User: A tryptophan stands out among the helices of this site on a HEAT repeat protein from Bacteroidota. What can a 69-residue minibinder do with it and its neighbours?

Target sequence: MCIDKVLSDIIAIKNGFQHILDGADGILSTYSKEQCFEFALELFKHEAYQARMLATTVLGRLATTNDDALYFLKEQVSTDENWRVQEMLAKAFDEVCKRRGYEMSLSLIEEWINDDNRM

Starting binder: MKTPREEQRERVAAFEEKYLGLEEISAEDFRSLLRELLEMIKEAYENGIDVVLIFYALLALRRRYRRRR

In silico complex, binder last:
């Protein structure tokens, strides 16, 4: 599995998200969680929205147990202006909430409320 | 008769219409709107449906609130 090959393949496809999900599954099944986190951070720097969607998907899977991945989703990915990246982020948060449960959903929203109060 | 998922779609659409109708979203309004999303999340869990659409609305609300500040 080569990250550059995955990236090349997904950039060629303009619509849908199944190819992004498949790419993320390949990365997560091939590399350690620590490697996947580093790859996702690099992918999120990419100009192509498909690369950022891939990064978001990988981070979402990691964020079910990795709080640094969750923090990056909340603070960095949430600011992405691309609507397809935002759709993928919503899917990532759904996965986190399914794995961590209702209490995590409450905590996530309450944290955002408190964060806005600092402004 | 509407399914819980169809009801969720309608509630989220009405929610989006509400905040799009505001010329400016105050911190008080933002917190009130977020609490509505909390209620929708609770209902989604009770009905066994995903919360993707609710989080998408939350993200859009937050982007709109922050864009104008």
């Amino acid at each position: 599995m080569c990250i550059d090959k995955v990236l090349s393949d997904i950039i060629a496809i303009k619509n849908g998200f199944q190819h992004i999900l498949d790419g993320a599954d390949g990365i997560l099944s091939t590399y350690s969680k620590e490697q996947c986190f580093e790859f996702a951070l690099e992918l999120f720097k990419h100009e192509a929205y498909q690369a950022r969607m891939l990064a978001t998907t990988v981070l979402g899977r990691l964020a079910t147990t990795n709080d640094d991945a969750l923090y990056f989703l909340k603070e960095q990915v949430s600011t992405d202006e691309n609507w397809r990246v935002q759709e993928m982020l919503a899917k990532a948060f759904d996965e986190v909430c399914k794995r961590r449960g209702y209490e995590m959903s409450l905590s996530l929203i309450e944290e955002w409320i408190n964060d806005d109060n600092r402004m | 008769m509407k399914t819980p998922r169809e009801e969720q779609r309608e509630r989220v659409a009405a929610f989006e219409e509400k905040y799009l109708g505001l010329e400016e979203i105050s911190a008080e309004d933002f917190r009130s709107l977020l609490r509505e999303l909390l209620e929708m999340i609770k209902e989604a869990y009770e009905n066994g449906i995903d919360v993707v659409l609710i989080f998408y609305a939350l993200l859009a609300l937050r982007r709109r609130y922050r864009r104008r500040r």

Expert: That residue is the target's Trp112. The binder approaches it and the nearby Phe93, Ile109 and Ile113 with its second and third helices. All structures and effects here are computed, and none is confirmed by experiment. Mutations are always in the binder, and residues numbered above 69 are always the target's. Each mutant is compared with the template, the best design so far.

User: Would ordering Arg31Tyr+Tyr56Asp+Arg63Val give me a better binder?

Expert: No, a far worse one is predicted. Tyr56, on helix 3, lies against the target's Gln86, Glu87 and Ala90. Aspartate gives up that packing and sets a negative charge beside Glu87, a likely penalty. Val63 also lets go of Gln86, while Tyr31 trades a hydrogen bond to Asn117 for packing.

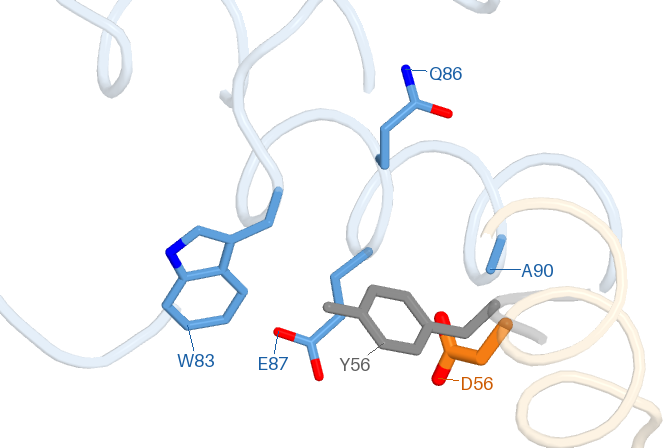
Tyr56Asp near Gln86, Glu87 and Ala90, with the old side chain gray, the new orange and target residues blue. In every panel, a dashed line is a polar contact in that particular model; the description keeps to bonds found in a majority of the models.

User: Does Lys42Tyr+Leu59Val+Arg62Leu hold the target more tightly?

Expert: Seemingly not; its predicted grip loosens greatly, and no reliable placement emerges. In the template, Lys42 touches Tyr102, while Leu59 and Arg62 both meet Trp112. Leucine cannot reproduce Arg62's salt bridge to Asp116, which may contribute.

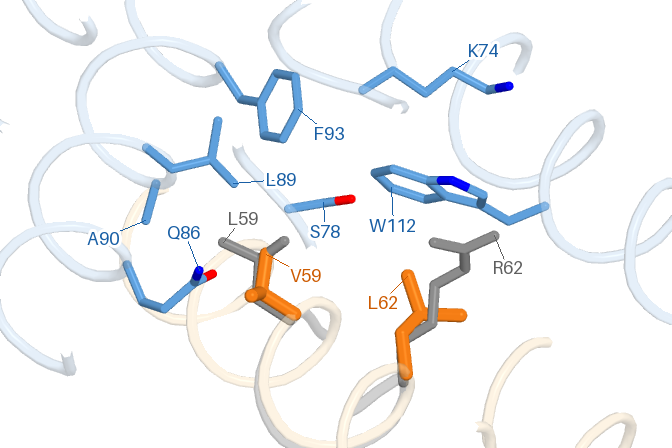
Leu59Val and Arg62Leu near Leu89, Phe93 and Trp112.

User: Is the binder worse after Phe55Lys+Leu59Asp?

Expert: Yes, it is expected to bind far worse, and its position is uncertain. Both original side chains cover the target's Ala90 and Phe93 from helix 3. Burying charges on this greasy patch would probably cost too much in lost hydration.

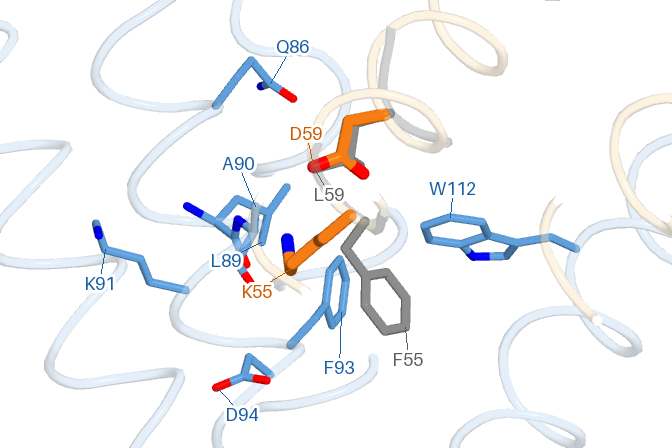
Phe55Lys and Leu59Asp, laid onto the template's pose, near Ala90, Phe93 and Trp112.

User: Claim: Leu34Ile+Asp50Met+Tyr56Leu beats the template. Agree or disagree?

Expert: Disagree; predicted binding is far worse, with no dependable docking. Methionine removes the loop's negative charge near the target's Asp94, which sounds helpful. But Leu34, against Ile113, gains a branch near its backbone, and position 56 loses its ring. Their effects cannot be separated.

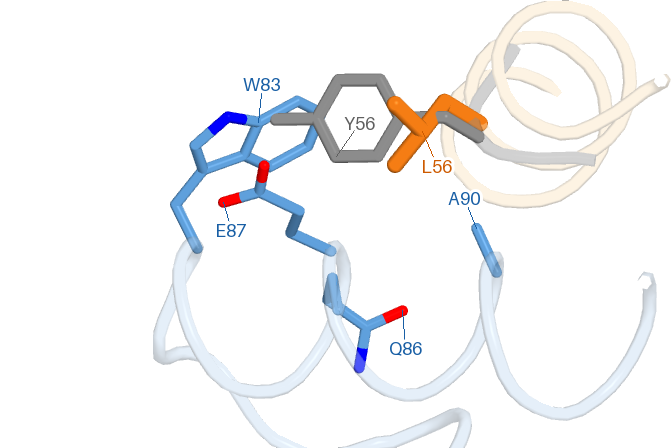
Tyr56Leu near Gln86, Glu87 and Ala90.

User: Would Phe55Tyr+Leu58Glu be a better binder to order?

Expert: No, it is predicted to be far worse and finds no convincing orientation. Phe55 sits against the target's Phe93, Cys97 and Leu108, and Leu58 against Ile109 and Trp112. A hydroxyl and a carboxylate plausibly suit these nonpolar surroundings poorly.

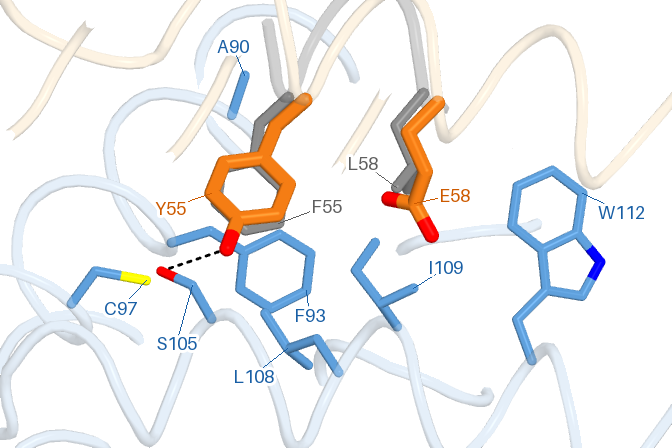
Phe55Tyr and Leu58Glu near Phe93, Ile109 and Trp112.

User: Does Leu38Ile+Tyr45His tighten the hold?

Expert: Seemingly not; the modelled grip stays similar. On helix 2, isoleucine keeps leucine's hydrophobic contact with the target's Leu106 and Ile109. Histidine still rests on Tyr102 but drops tyrosine's hydrogen bond to Ser105, which appears dispensable.

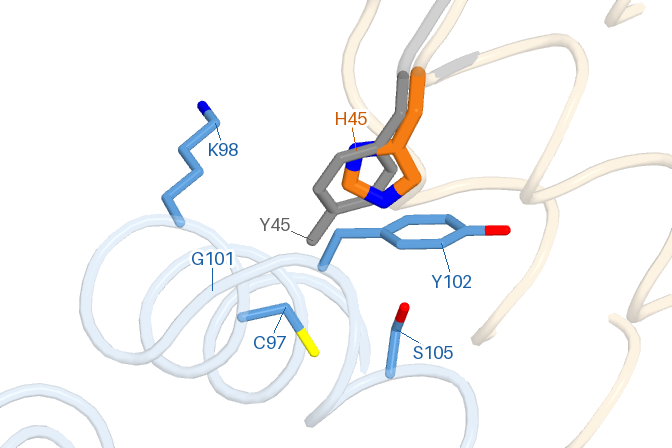
Tyr45His near Tyr102 and Ser105.

User: Does Tyr56Phe+Leu59Ala+Arg63Gln leave the binder worse off?

Expert: Yes, far worse in the prediction. Ala59 only grazes Gln86, abandoning leucine's contacts with Leu89, Ala90, Phe93 and Trp112, and Phe56 slips off Ala90. Gln63 leaves Gln86 for a hydrogen bond to Asp80's backbone, apparently too little compensation.

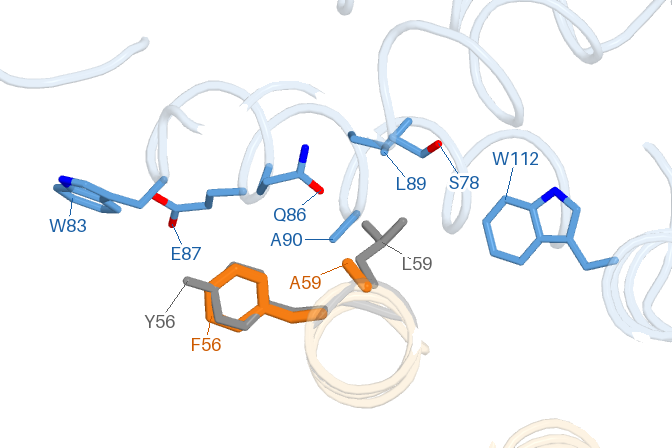
Tyr56Phe and Leu59Ala near Gln86, Ala90 and Trp112.

User: Claim: Ile25Leu+Leu34Phe+Tyr45His binds better. Do you agree?

Expert: I disagree; the computed binding is about equal. Loop position 25 has no lasting target contact either way. Phe34 keeps Ile113 and His45 keeps Tyr102, suggesting both rings fit. Leu38 loses Ile109 and Arg66 loses its salt bridge to Asp116, without evident net cost.

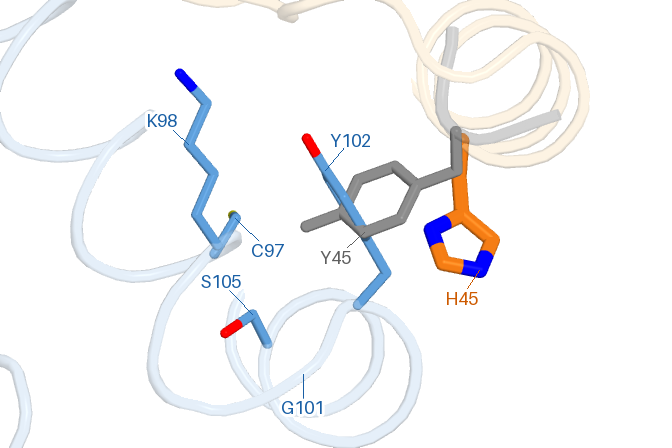
Tyr45His beside Cys97, Tyr102 and Ser105.

User: Would I get a better binder by ordering Phe55Tyr+Leu59Met?

Expert: No, the prediction is far worse. Tyr55 hydrogen-bonds to the target's Ser105, but Tyr45 loses its own bond there. Tyr55 also leaves Leu108, and both Met59 and Tyr56 come off Ala90. Even conservative swaps seem to disturb the fit here.

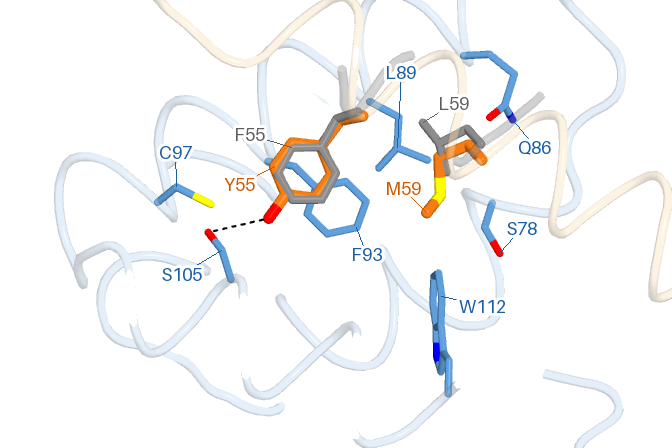
Phe55Tyr and Leu59Met near Phe93, Ser105 and Trp112.

User: Is the target held more tightly with Tyr19Met+Phe30Tyr?

Expert: Seemingly yes, by the prediction, so this mutant becomes the template. Position 19, on helix 1, stays clear of the target, and position 30 goes from packing on Asp116 to brushing Trp112. Ile41 gains Ser105, while Tyr45's hydrogen bond and the salt bridges from Arg62 and Arg66 to Asp116 disappear. These contacts do not readily explain the gain.

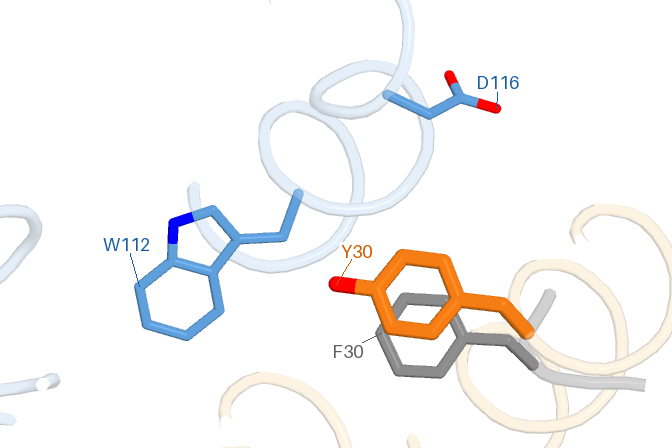
Phe30Tyr near Trp112 and Asp116.

User: Is Leu34Ala+Arg62Lys+Arg63Thr worse than this new template?

Expert: Yes, it is predicted to bind worse. Arg62 now bridges the target's Glu75 and Asp115 and hydrogen-bonds to Ser78. Lysine stays on Trp112 but swaps those partners for Asp116 and Trp112's backbone, perhaps because it lacks arginine's broad, branched tip. The shorter Ala34 and Thr63 also lose Ile109 and Gln86, respectively.

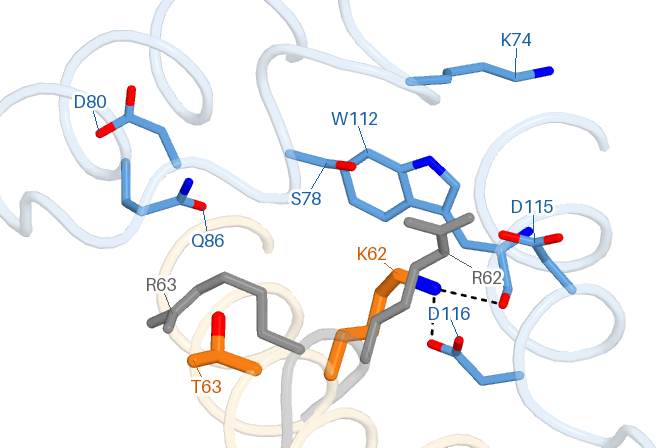
Arg62Lys and Arg63Thr near Gln86, Trp112, Asp115 and Asp116.

User: Claim: Tyr45His+Val52Ser improves on the template. Agree?

Expert: Disagree; it is expected to bind worse. Val52, early in helix 3, touches the target's Ala90, Lys91 and Asp94, whereas the small, polar serine keeps only Asp94. His45 retains Tyr102 and was tolerated earlier, so serine is the likelier cause.

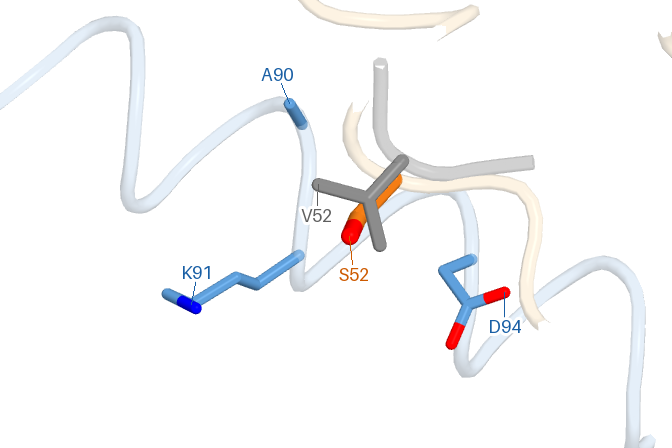
Val52Ser near Ala90, Lys91 and Asp94.

User: Should I order Leu38Lys+Val52Thr for better binding?

Expert: No, predicted binding is far worse. Lys38 gains a salt bridge to the target's Glu110, but lies across Leu106 and Ile109, where an uncharged chain probably fits better. Thr52 loses Asp94, and Leu58 loses Ile109.

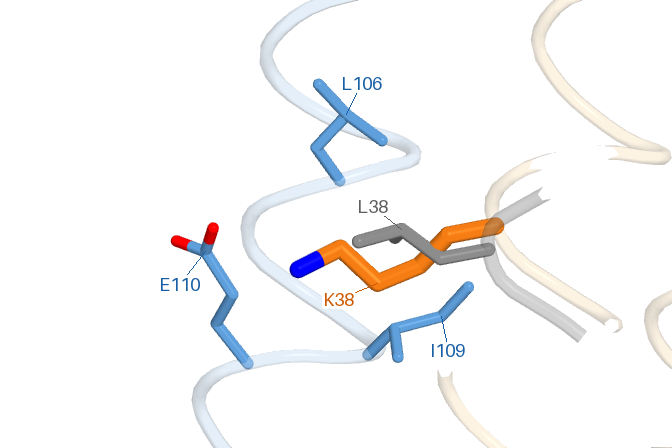
Leu38Lys near Leu106, Ile109 and Glu110.

User: Does Arg35Tyr+Tyr45His+Leu58Ala grip more firmly?

Expert: Seemingly yes; predicted binding improves, and this is the new template. Tyr35 packs against the target's Ile113, which arginine hardly reached, and His45 keeps Tyr102. Ala58 gives up Ile109 but stays on Trp112. Leu34, Leu38 and Lys42 pick up Trp112, Glu110 and Leu106, respectively, so the smaller alanine may let helix 2 settle closer, though no mutation is isolated.

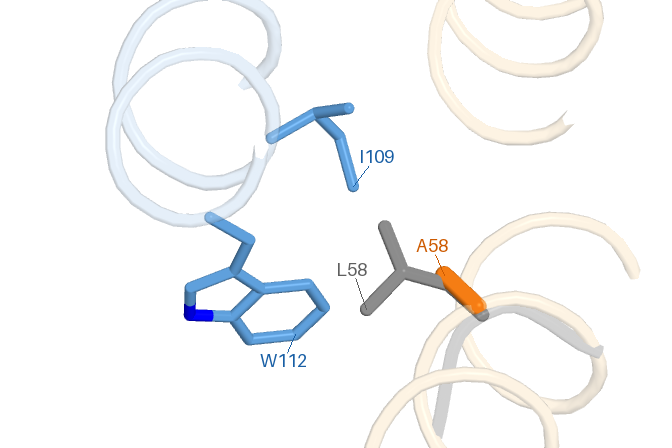
Leu58Ala near Ile109 and Trp112.

User: Is binding worse after Tyr35Phe+Ile41Tyr+Arg66Asn?

Expert: Yes, far worse as modelled. Phe35 keeps Ile113, and Asn66 replaces a repulsion from Arg118 with a hydrogen bond to Asn117. Tyr41 adds Cys97, Tyr102 and a hydrogen bond to Ser105. However, Phe55 loses Ser105 and Leu34 loses Ile109, hinting that the bulky ring displaces useful packing.

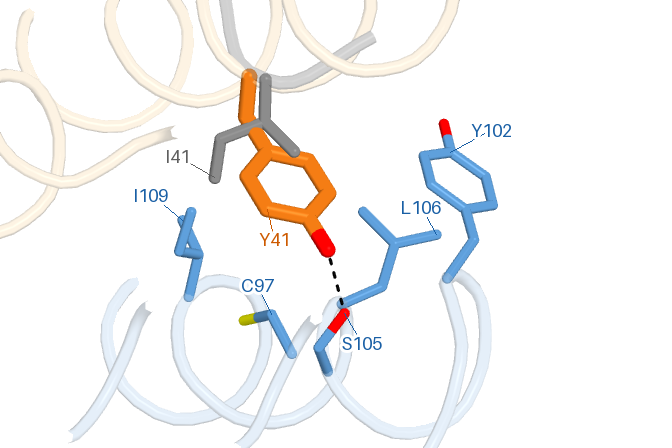
Ile41Tyr near Cys97, Tyr102, Ser105 and Ile109.

User: Claim: Val52Lys+Phe55Met is the better binder. Agree or disagree?

Expert: Disagree; the prediction is far worse. Lys52 leaves Ala90 and brings positive charge beside the target's Lys91. Met55 keeps Phe93, Ser105 and Leu108 but loses Ala90, Cys97 and Ile109. A flexible chain probably cannot cover this patch as the flat ring does.

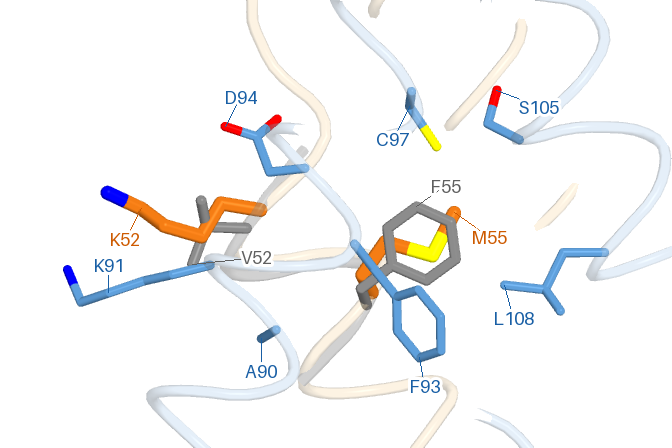
Val52Lys and Phe55Met near Ala90, Lys91 and Phe93.

User: Would ordering Arg31Lys+Leu59Pro+Arg69Gln get me a better binder?

Expert: Yes, a better one is predicted, and it becomes the template. Pro59 leaves Leu89, Ala90 and Phe93, keeps Trp112 and gains Ser78. Proline often bends a helix, which might explain why Arg63 now reaches Thr79 and Ser78's backbone. Lys31 only skims Ile113, and Gln69 gives up a salt bridge to Asp116. None can be credited alone.

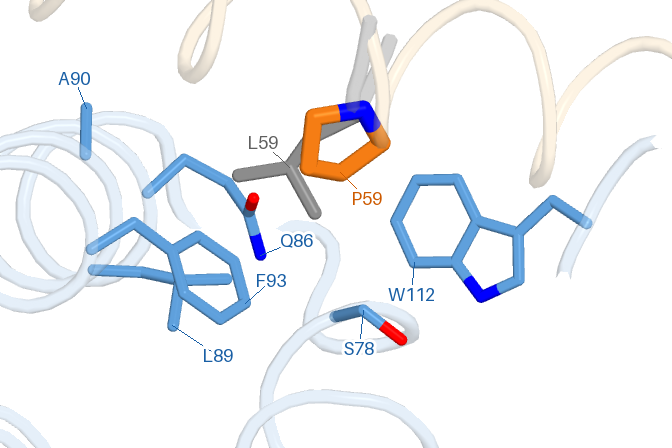
Leu59Pro near Ser78, Phe93 and Trp112.

User: Does Leu38Phe+Tyr56Asn hold on more tightly?

Expert: Seemingly not; the computed grip is much looser. Phe38 keeps leucine's partners, Leu106, Ile109 and Glu110, but Asn56 exchanges Gln86 and Glu87 for Ala90. Tyr30 loses its hydrogen bond to Asp115 and Pro59 leaves Trp112, suggesting that added bulk or the missing tyrosine shifts the binder.

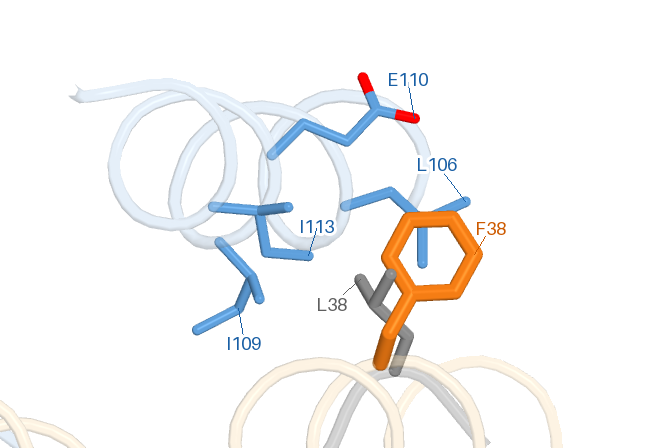
Leu38Phe near Leu106, Ile109 and Glu110.

User: Does Lys31Leu+Tyr35Glu+Ile41Val make it a worse binder?

Expert: Yes, it is expected to bind far worse. Val41 keeps Ser105 and Leu106 and adds Ile109, but Leu31 and Glu35 both fall away from the target's Ile113. Glutamate is a poor partner for that hydrophobic side chain, a plausible cause alongside Tyr30's lost bond to Asp115.

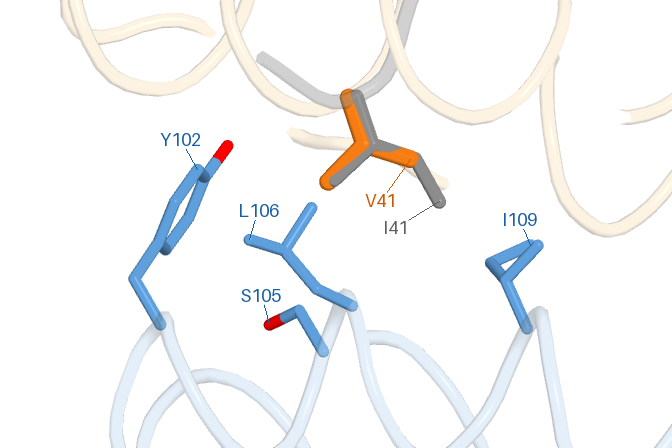
Ile41Val near Ser105, Leu106 and Ile109.

User: Which design is best overall?

Expert: The template carrying Tyr19Met+Phe30Tyr+Arg31Lys+Arg35Tyr+Tyr45His+Leu58Ala+Leu59Pro+Arg69Gln. It is predicted to bind far better than the start, with a confidently modelled interface.

Final binder: MKTPREEQRERVAAFEEKMLGLEEISAEDYKSLLYELLEMIKEAHENGIDVVLIFYAAPALRRRYRRRQ

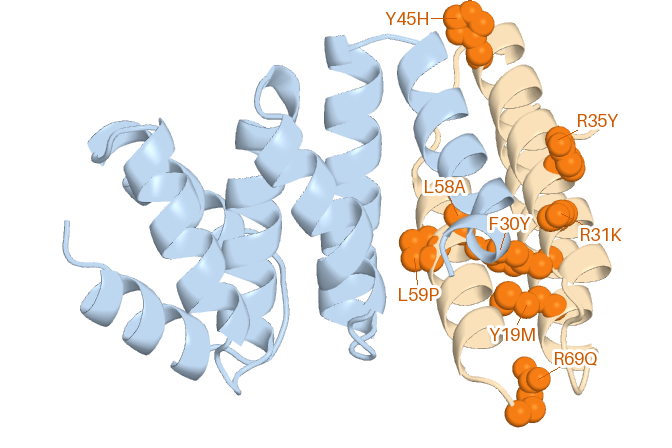
The whole final complex, target pale blue and binder pale orange, with side chains that differ from the start as orange spheres.

User: What does this target want from a binder?

Expert: The predictions favor a hydrophobic centre with polar edges, though mutations came in groups, so each preference is an inference. Phe55 covers the target's Phe93 patch, flanked by Val52 on Ala90 and Tyr56 on Gln86 and Glu87; every mutant replacing any of them fares worse. Along helix 2, Leu34, Tyr35, Leu38 and Ile41 cover the stretch from Ser105 to Ile113, with medium aliphatic chains preferred at 38 and 41. Tyrosine or histidine serves at 45, against Tyr102.

Near Trp112, alanine at 58 and proline at 59 are accommodated, although mutants with valine, alanine, methionine or aspartate at 59 all do badly. At the edge, the predictions favor Arg62 pairing with Glu75 and Asp115, Arg63 reaching Ser78 and Gln86, and Tyr30 bonding to Asp115.

They argue against charges on the hydrophobic centre, like charges beside Glu87 or Lys91, and sacrificing close packing for a new hydrogen bond or salt bridge.